A nanobody against a four helix bundle protein from Acidobacteriaceae

A small alanine, set among leucines, glutamates and arginines, marks the helical face where this nanobody meets its target, a four helix bundle protein from Acidobacteriaceae. All structures and binding effects described here are computed, not measured.

Target sequence: MTRASFRESIAWQRAMELSQVVYQLTRSFPKEELFGLSSQLRRSAVSVASNIAGGQGRITTGEFLQFLGIARGSALEVETQLEVALREGYGPPDMILRAEALAEEVVRILNASIATTRERRKRQRSASAT

Starting nanobody: QVQLQESGGGLVQPGGSLRLSCAASGRTDNIFSMSWFRQAPGKEREFVAVALVRRGGTFYADSVQGRFTVSRDDAKNTVYLQMNSLKPEDTAVYYCAILRYEEYRGPQQYWGQGTQVTVSS

Computed backbone of the complex, before any changes:
Amino acid sequence: MTRASFRESIAWQRAMELSQVVYQLTRSFPKEELFGLSSQLRRSAVSVASNIAGGQGRITTGEFLQFLGIARGSALEVETQLEVALREGYGPPDMILRAEALAEEVVRILNASIATTRERRKRQRSASAT
Amino acid sequence: QVQLQESGGGLVQPGGSLRLSCAASGRTDNIFSMSWFRQAPGKEREFVAVALVRRGGTFYADSVQGRFTVSRDDAKNTVYLQMNSLKPEDTAVYYCAILRYEEYRGPQQYWGQGTQVTVSS
Repeated sequence: MTRASFRESIAWQRAMELSQVVYQLTRSFPKEELFGLSSQLRRSAVSVASNIAGGQGRITTGEFLQFLGIARGSALEVETQLEVALREGYGPPDMILRAEALAEEVVRILNASIATTRERRKRQRSASAT
Repeated sequence: QVQLQESGGGLVQPGGSLRLSCAASGRTDNIFSMSWFRQAPGKEREFVAVALVRRGGTFYADSVQGRFTVSRDDAKNTVYLQMNSLKPEDTAVYYCAILRYEEYRGPQQYWGQGTQVTVSS
């Protein structure tokens, strides 16, 4: 890829771990949730990793930031959906907590990456103006 | 390295109370949660309660809701379990656990050695 292999990204690796835990966890959810919370949670978790990888394939800094923003939003959806599962008593609580920790870590890494990238873009724009 | 030291277990009569403590030492930065689990003879280890460190909040297994209270002392990296209205079925080895972020490994769970709680006449 034009920047670095997305597989080397810590954010992507954590997002992939999150997806694995979510799939394992949602196998234990009630069958009536198959097309409800289980489906939503799986979709949101996969979206995190997918958008991190997709962002690495983009040409412009603005496109990169947009994909990281989408990934962050999906990770926050996962956090919310996991809290719903915990409150409803769906799945083993220790597995839910591990998934929440992974999602929180992904959000933190993405926030740092977005901030760093925005600072570089700001400096590049200032340097071009002079 | 993280080390966990439980204390406060013992023998108590039905209806009685105990307070368990667990102090974390060593590498105690980046803790997501501090939890209590228990294991009765011949049974699998089960979740009891958790205190979330950064986000805040507590959660309990249905079997202990309303009887047990988990709390933290942030300055001491210590989690407590106040156990009230104890029943014989609460008899178990109680384990403290923390879930800590590791830089290249992600969240990792660490366990104490456990403390025995016995509820018996």

Numbering is sequential along each chain and follows no antibody convention. That alanine, target A101, initially lies against binder F32, L99, Y101 and P107, while binder R54 and R55 pair with nearby target glutamates. Each variant carries one or two swaps in the binder and is compared with the parent, the best design so far.

F32->Y in CDR1 is computed to be strongly negative for binding. The parent's phenylalanine rests on target L97, E100, A101 and E104, whereas the variant cannot be placed reliably. Tyrosine adds only a hydroxyl, so this spot may lack the room or the hydrogen-bond partner for one.

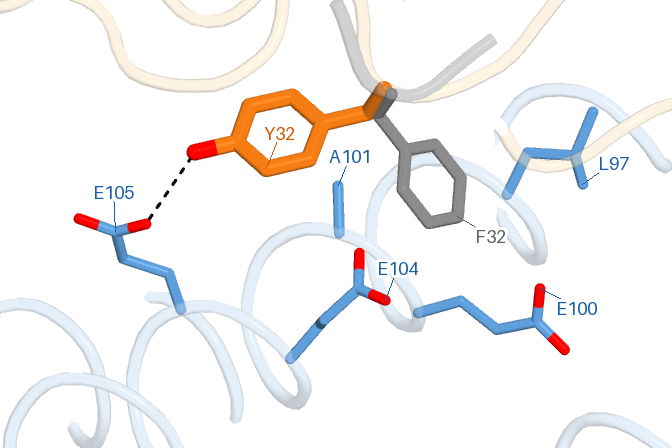
F32->Y beside target L97, E100, A101 and E104, with the old side chain gray, the new one orange and target residues blue. The close-ups each come from a single predicted structure, whose polar contacts are dashed; the text goes by what most predictions agree on, which may be fewer bonds.

Modelling R55->H in CDR2 suggests poorer binding. Arginine forms salt bridges with target E83 and E100; histidine instead lies against target E104 and hydrogen-bonds to it, and binder L99 loses contact with target A101. The shorter, mostly neutral side chain probably cannot replace the charge pairing.

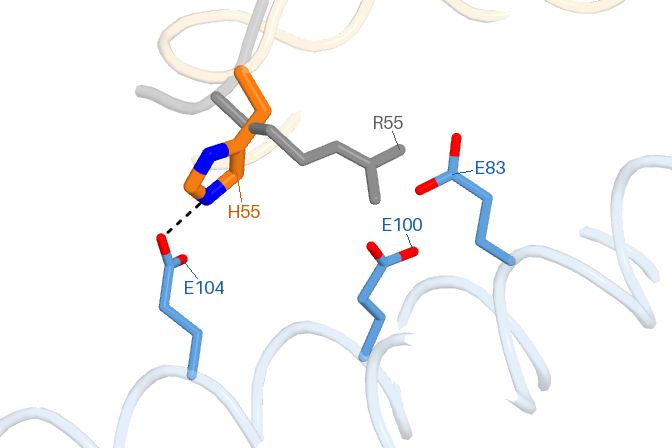
R55->H with target E83, E100 and E104.

The binder is altered by L52->D in CDR2, and its predicted grip loosens. Leucine only grazes target L97, while aspartate settles against it and the pose shifts. Contacts appear elsewhere, including with target P93 and D94, but binder F32 leaves target E104 and binder L99 leaves target A101. A carboxylate is plausibly unwelcome beside a leucine on an already acidic surface.

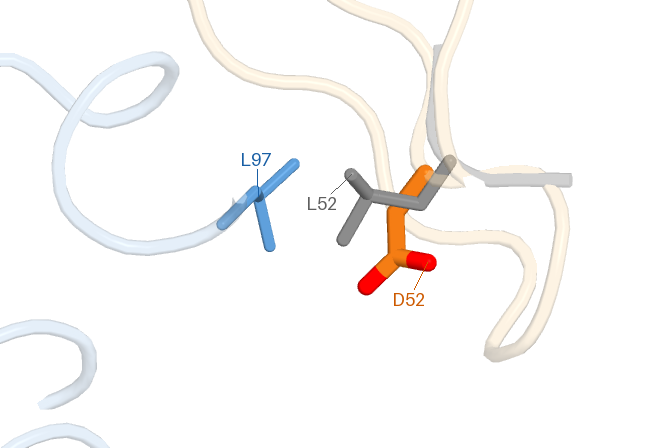
L52->D near target L97, with the old binder laid onto the new pose.

The Y101->R and R105->D swaps in CDR3 sharply reduce predicted affinity. Tyrosine covers target A101 and E105 and hydrogen-bonds to target E104 and the A101 backbone. Arginine keeps only the E105 contact and sits against target R108, a like charge. Binder position 105 stays peripheral, so the lost tyrosine is the likelier cause, although the pair cannot be separated.

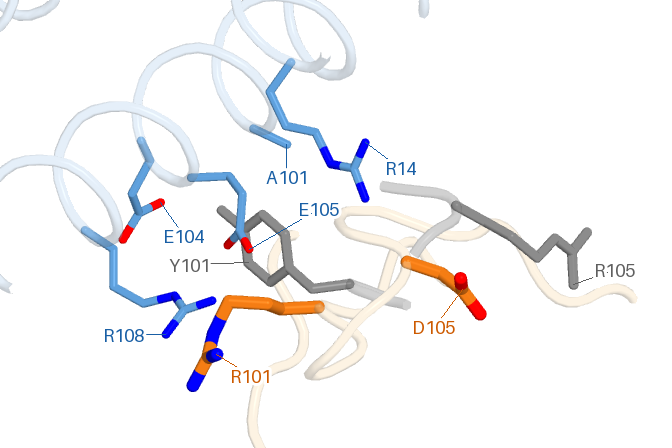
Y101->R and R105->D with target R14, A101, E104, E105 and R108.

Under F59->L in CDR2 and R105->N in CDR3, predicted affinity goes down. Leucine meets target L86 as phenylalanine does, and asparagine skims target R14 where arginine skims both R14 and E17. These similar contacts leave the decline unexplained.

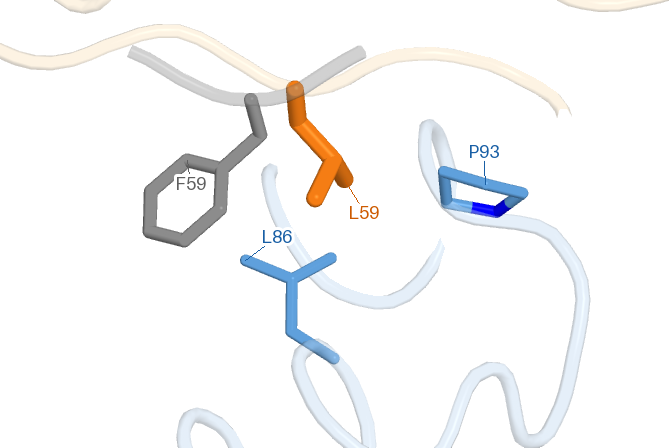
F59->L with target L86 and P93.

Computed against the parent, P107->I in CDR3 is negative for binding. Both residues lie on target A101 and L102, but with isoleucine, binder L99 no longer reaches A101. Proline's constrained backbone may help hold the loop in shape.

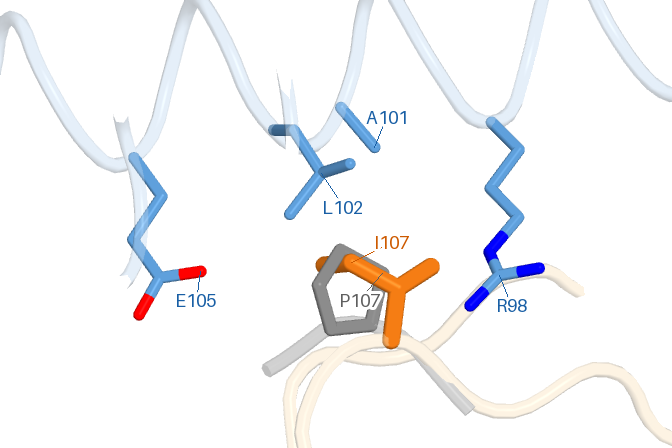
P107->I with target R98, A101, L102 and E105.

Modelling F32->L in CDR1 with R54->P in CDR2 suggests much poorer binding. The swaps remove the ring beside target A101 and an arginine that pairs with target E104, and no dependable pose emerges. Lost packing, lost charge or a loop distorted by proline could each contribute.

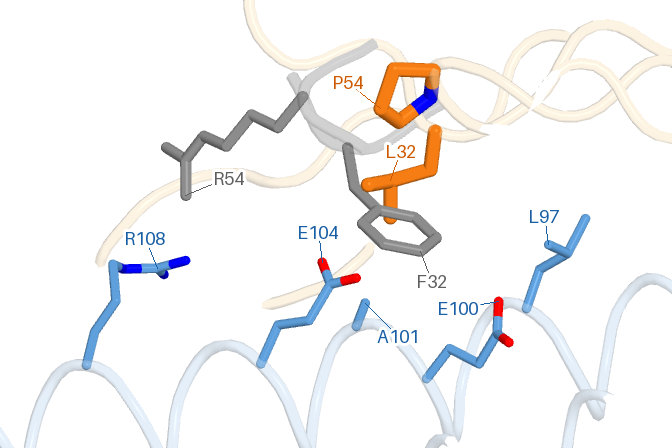
F32->L and R54->P with target L97, E100, A101, E104 and R108.

With R55->Y in CDR2 and Y101->H in CDR3, the binder's modelled grip loosens greatly. Position 55 trades its salt bridges to target E83 and E100 for packing against target E104. Binder H101 still touches target A101 and hydrogen-bonds to target E104, but loses the A101 backbone bond and the E105 contact. Both losses may matter.

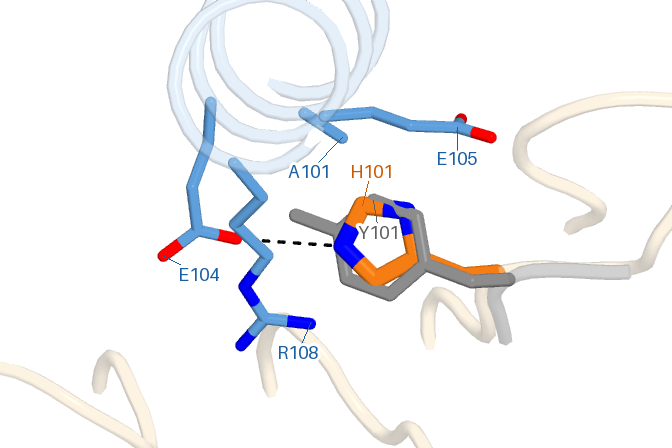
Y101->H with target A101, E104, E105 and R108.

The S35->T swap in CDR1 is about neutral for predicted affinity. Serine and threonine both just brush target L97, so the added methyl group appears to find little to do. The starting design remains the parent.

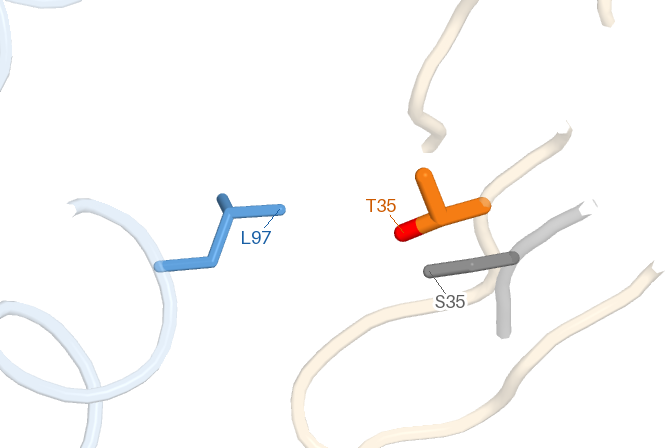
S35->T near target L97.

Under F32->V in CDR1 and P107->D in CDR3, expected affinity falls steeply. Both original residues lie against target A101, and the variant's placement is too uncertain to assign new contacts. Shrinking one nonpolar side chain and putting a charge in place of the other could each spoil that packing.

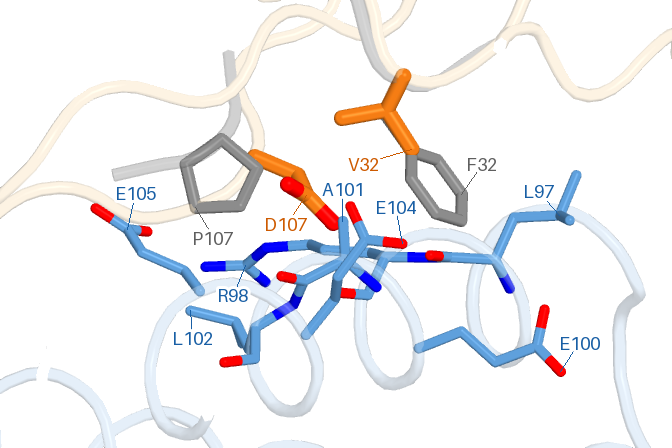
F32->V and P107->D laid onto the parent's pose, with target L97, A101, L102 and their neighbours.

Y104->R with P107->H, both in CDR3, is computed to be strongly negative for binding. Tyrosine touches target I10 and bonds through its backbone to target R14, whereas arginine finds no lasting contact. Histidine stays on target A101 and bonds to its backbone, but gives up proline's contact with target L102; binder L99 also leaves A101. The new hydrogen bond apparently cannot offset the combined losses.

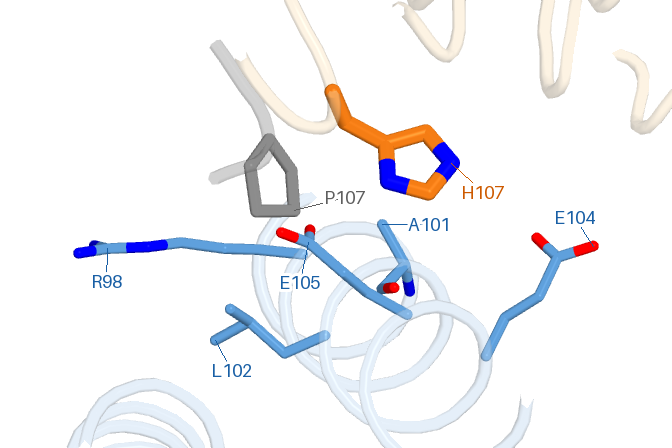
P107->H with target R98, A101, L102, E104 and E105.

Modelling S33->A in CDR1 with E103->D in CDR3 suggests better binding. Position 33 makes no stable target contact before or after, and position 103 merely loses a faint touch with target R14. The contacts do not explain the gain, which might reflect loop conformation. Both swaps are carried forward.

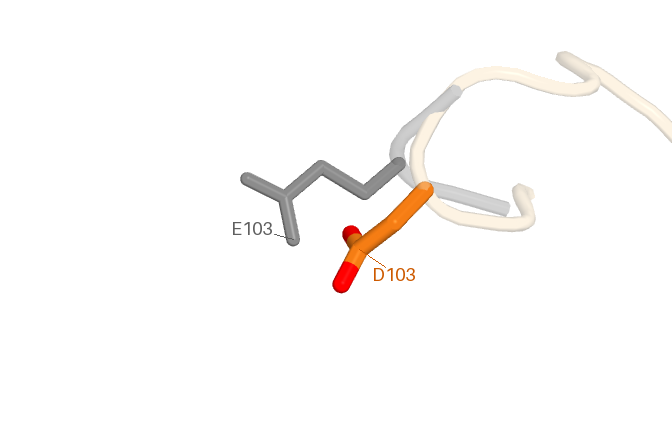
E103->D, with no target residue near enough to draw.

The binder is altered by Q109->W in CDR3, and its predicted grip tightens. Glutamine scarcely reaches target D94, but tryptophan lies across target D94 and L97 and hydrogen-bonds to the D94 backbone. Binder L99 also gains contact with target R98. The indole offers a broad surface and a hydrogen-bond donor, which probably suits this partly nonpolar patch. W109 joins the parent.

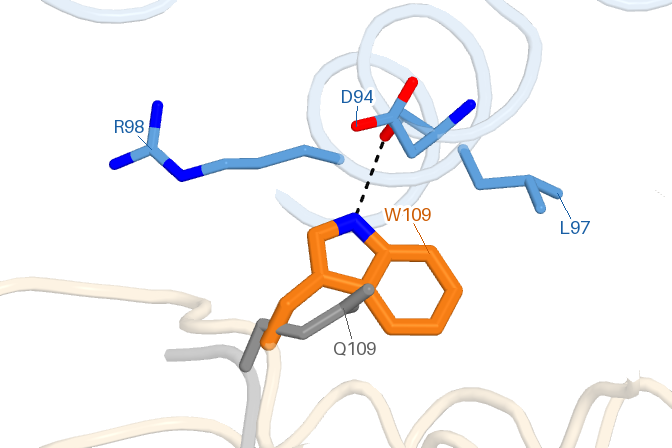
Q109->W with target D94, L97 and R98.

The swaps R54->I in CDR2 and Y101->F in CDR3 are together roughly neutral for predicted affinity. Isoleucine gives up the salt bridge to target E104 and the packing against target R108, but also removes a like charge beside R108. Phenylalanine loses tyrosine's hydrogen bonds while still covering target A101 and E105. The ring may matter more than its hydroxyl, or the two swaps may offset each other. Neither is kept.

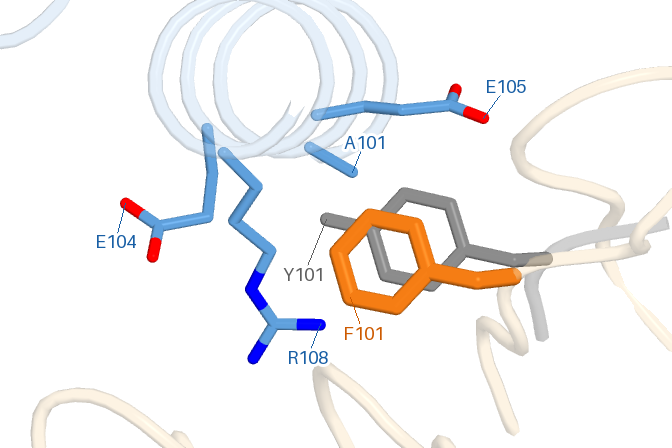
Y101->F with target A101, E104, E105 and R108.

Under L52->R in CDR2, predicted affinity goes up. In place of leucine's glancing contact with target L97, arginine forms salt bridges with target E83 and E100. The backbones of binder R105 and G106 also gain hydrogen bonds to target R14 and E17, respectively. A long, positive side chain seems to suit this acidic patch, consistent with aspartate's poorer result here. R52 is carried forward.

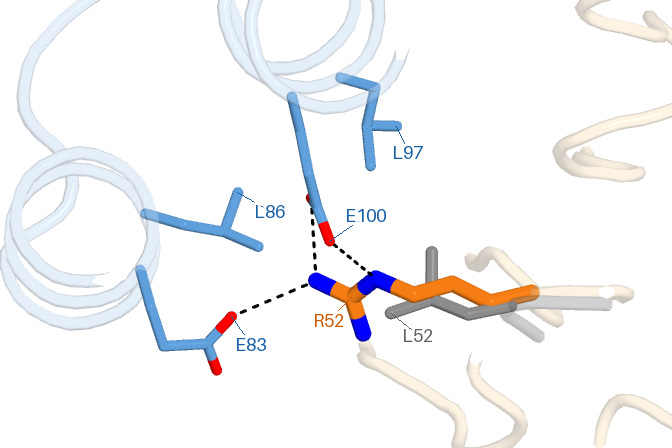
L52->R with target E83, L86, L97 and E100.

Computed against this parent, F32->V in CDR1 with V50->M in CDR2 is strongly negative for binding. Phenylalanine spans target E100, A101 and E104, while valine hardly reaches A101. Methionine keeps position 50 on target L97 and adds target L86. Despite some gains elsewhere, binder L99, Y101 and R105 lose contacts with target A101, E105 and R14, respectively. The missing ring is the likelier cause, though this variant does not isolate it.

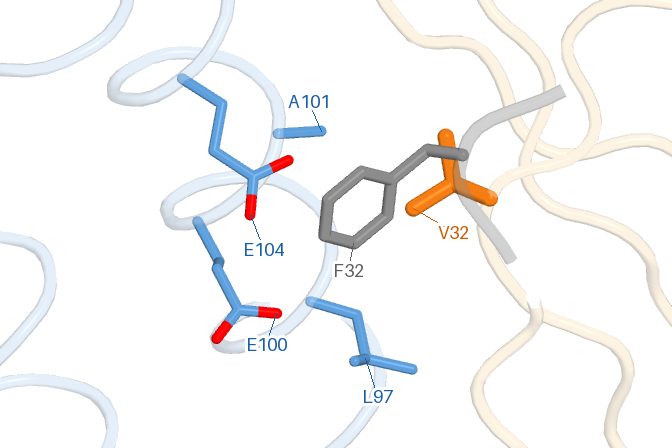
F32->V with target L97, E100, A101 and E104.

Modelling F32->L alone suggests much poorer binding. Of the ring's contacts with target E100, A101 and E104, leucine retains only a faint touch on A101. Binder L99 and Y101 also come away from that alanine, although Y101 gains a hydrogen bond to target R14. Hydrophobicity alone seems insufficient: the flat ring probably fills the space above the alanine and helps seat CDR3.

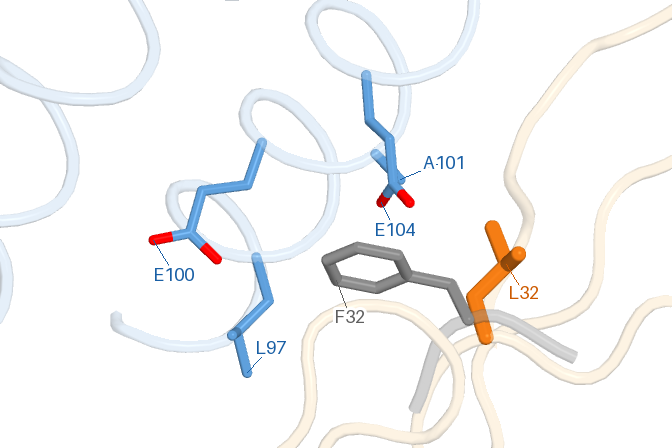
F32->L with target L97, E100, A101 and E104.

The best design carries S33->A, L52->R, E103->D and Q109->W. It is predicted to bind far better than the starting nanobody, with a confidently modelled interface.

Final sequence: QVQLQESGGGLVQPGGSLRLSCAASGRTDNIFAMSWFRQAPGKEREFVAVARVRRGGTFYADSVQGRFTVSRDDAKNTVYLQMNSLKPEDTAVYYCAILRYEDYRGPQWYWGQGTQVTVSS

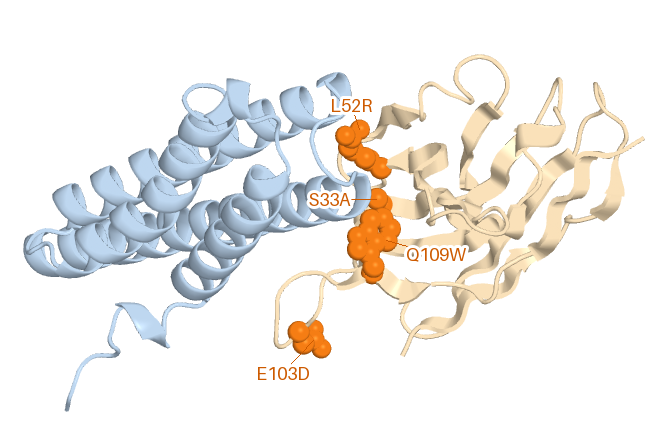
The final complex, with the target pale blue, the binder pale orange and the side chains that differ from the start as orange spheres.

The predictions favor a binder that covers target L97 and A101 with closely fitted nonpolar side chains. Binder position 32 needs phenylalanine, since every tested replacement fares far worse. Around it, the favored design keeps L99, P107 and an aromatic ring at 101, and adds tryptophan at 109 to reach target D94 and L97. Binder F37, F47, V50 and F59 extend the packing, while arginines at 52 and 55 complement the acidic patch at target E83 and E100. Binder A33 and D103 are favored as a pair, for reasons the contacts do not reveal. The predictions argue against shrinking or hydroxylating binder F32, placing an acid at 52, or replacing R55 or P107; on weaker evidence from a paired swap, they also disfavor a positive charge at binder position 101, beside target R108.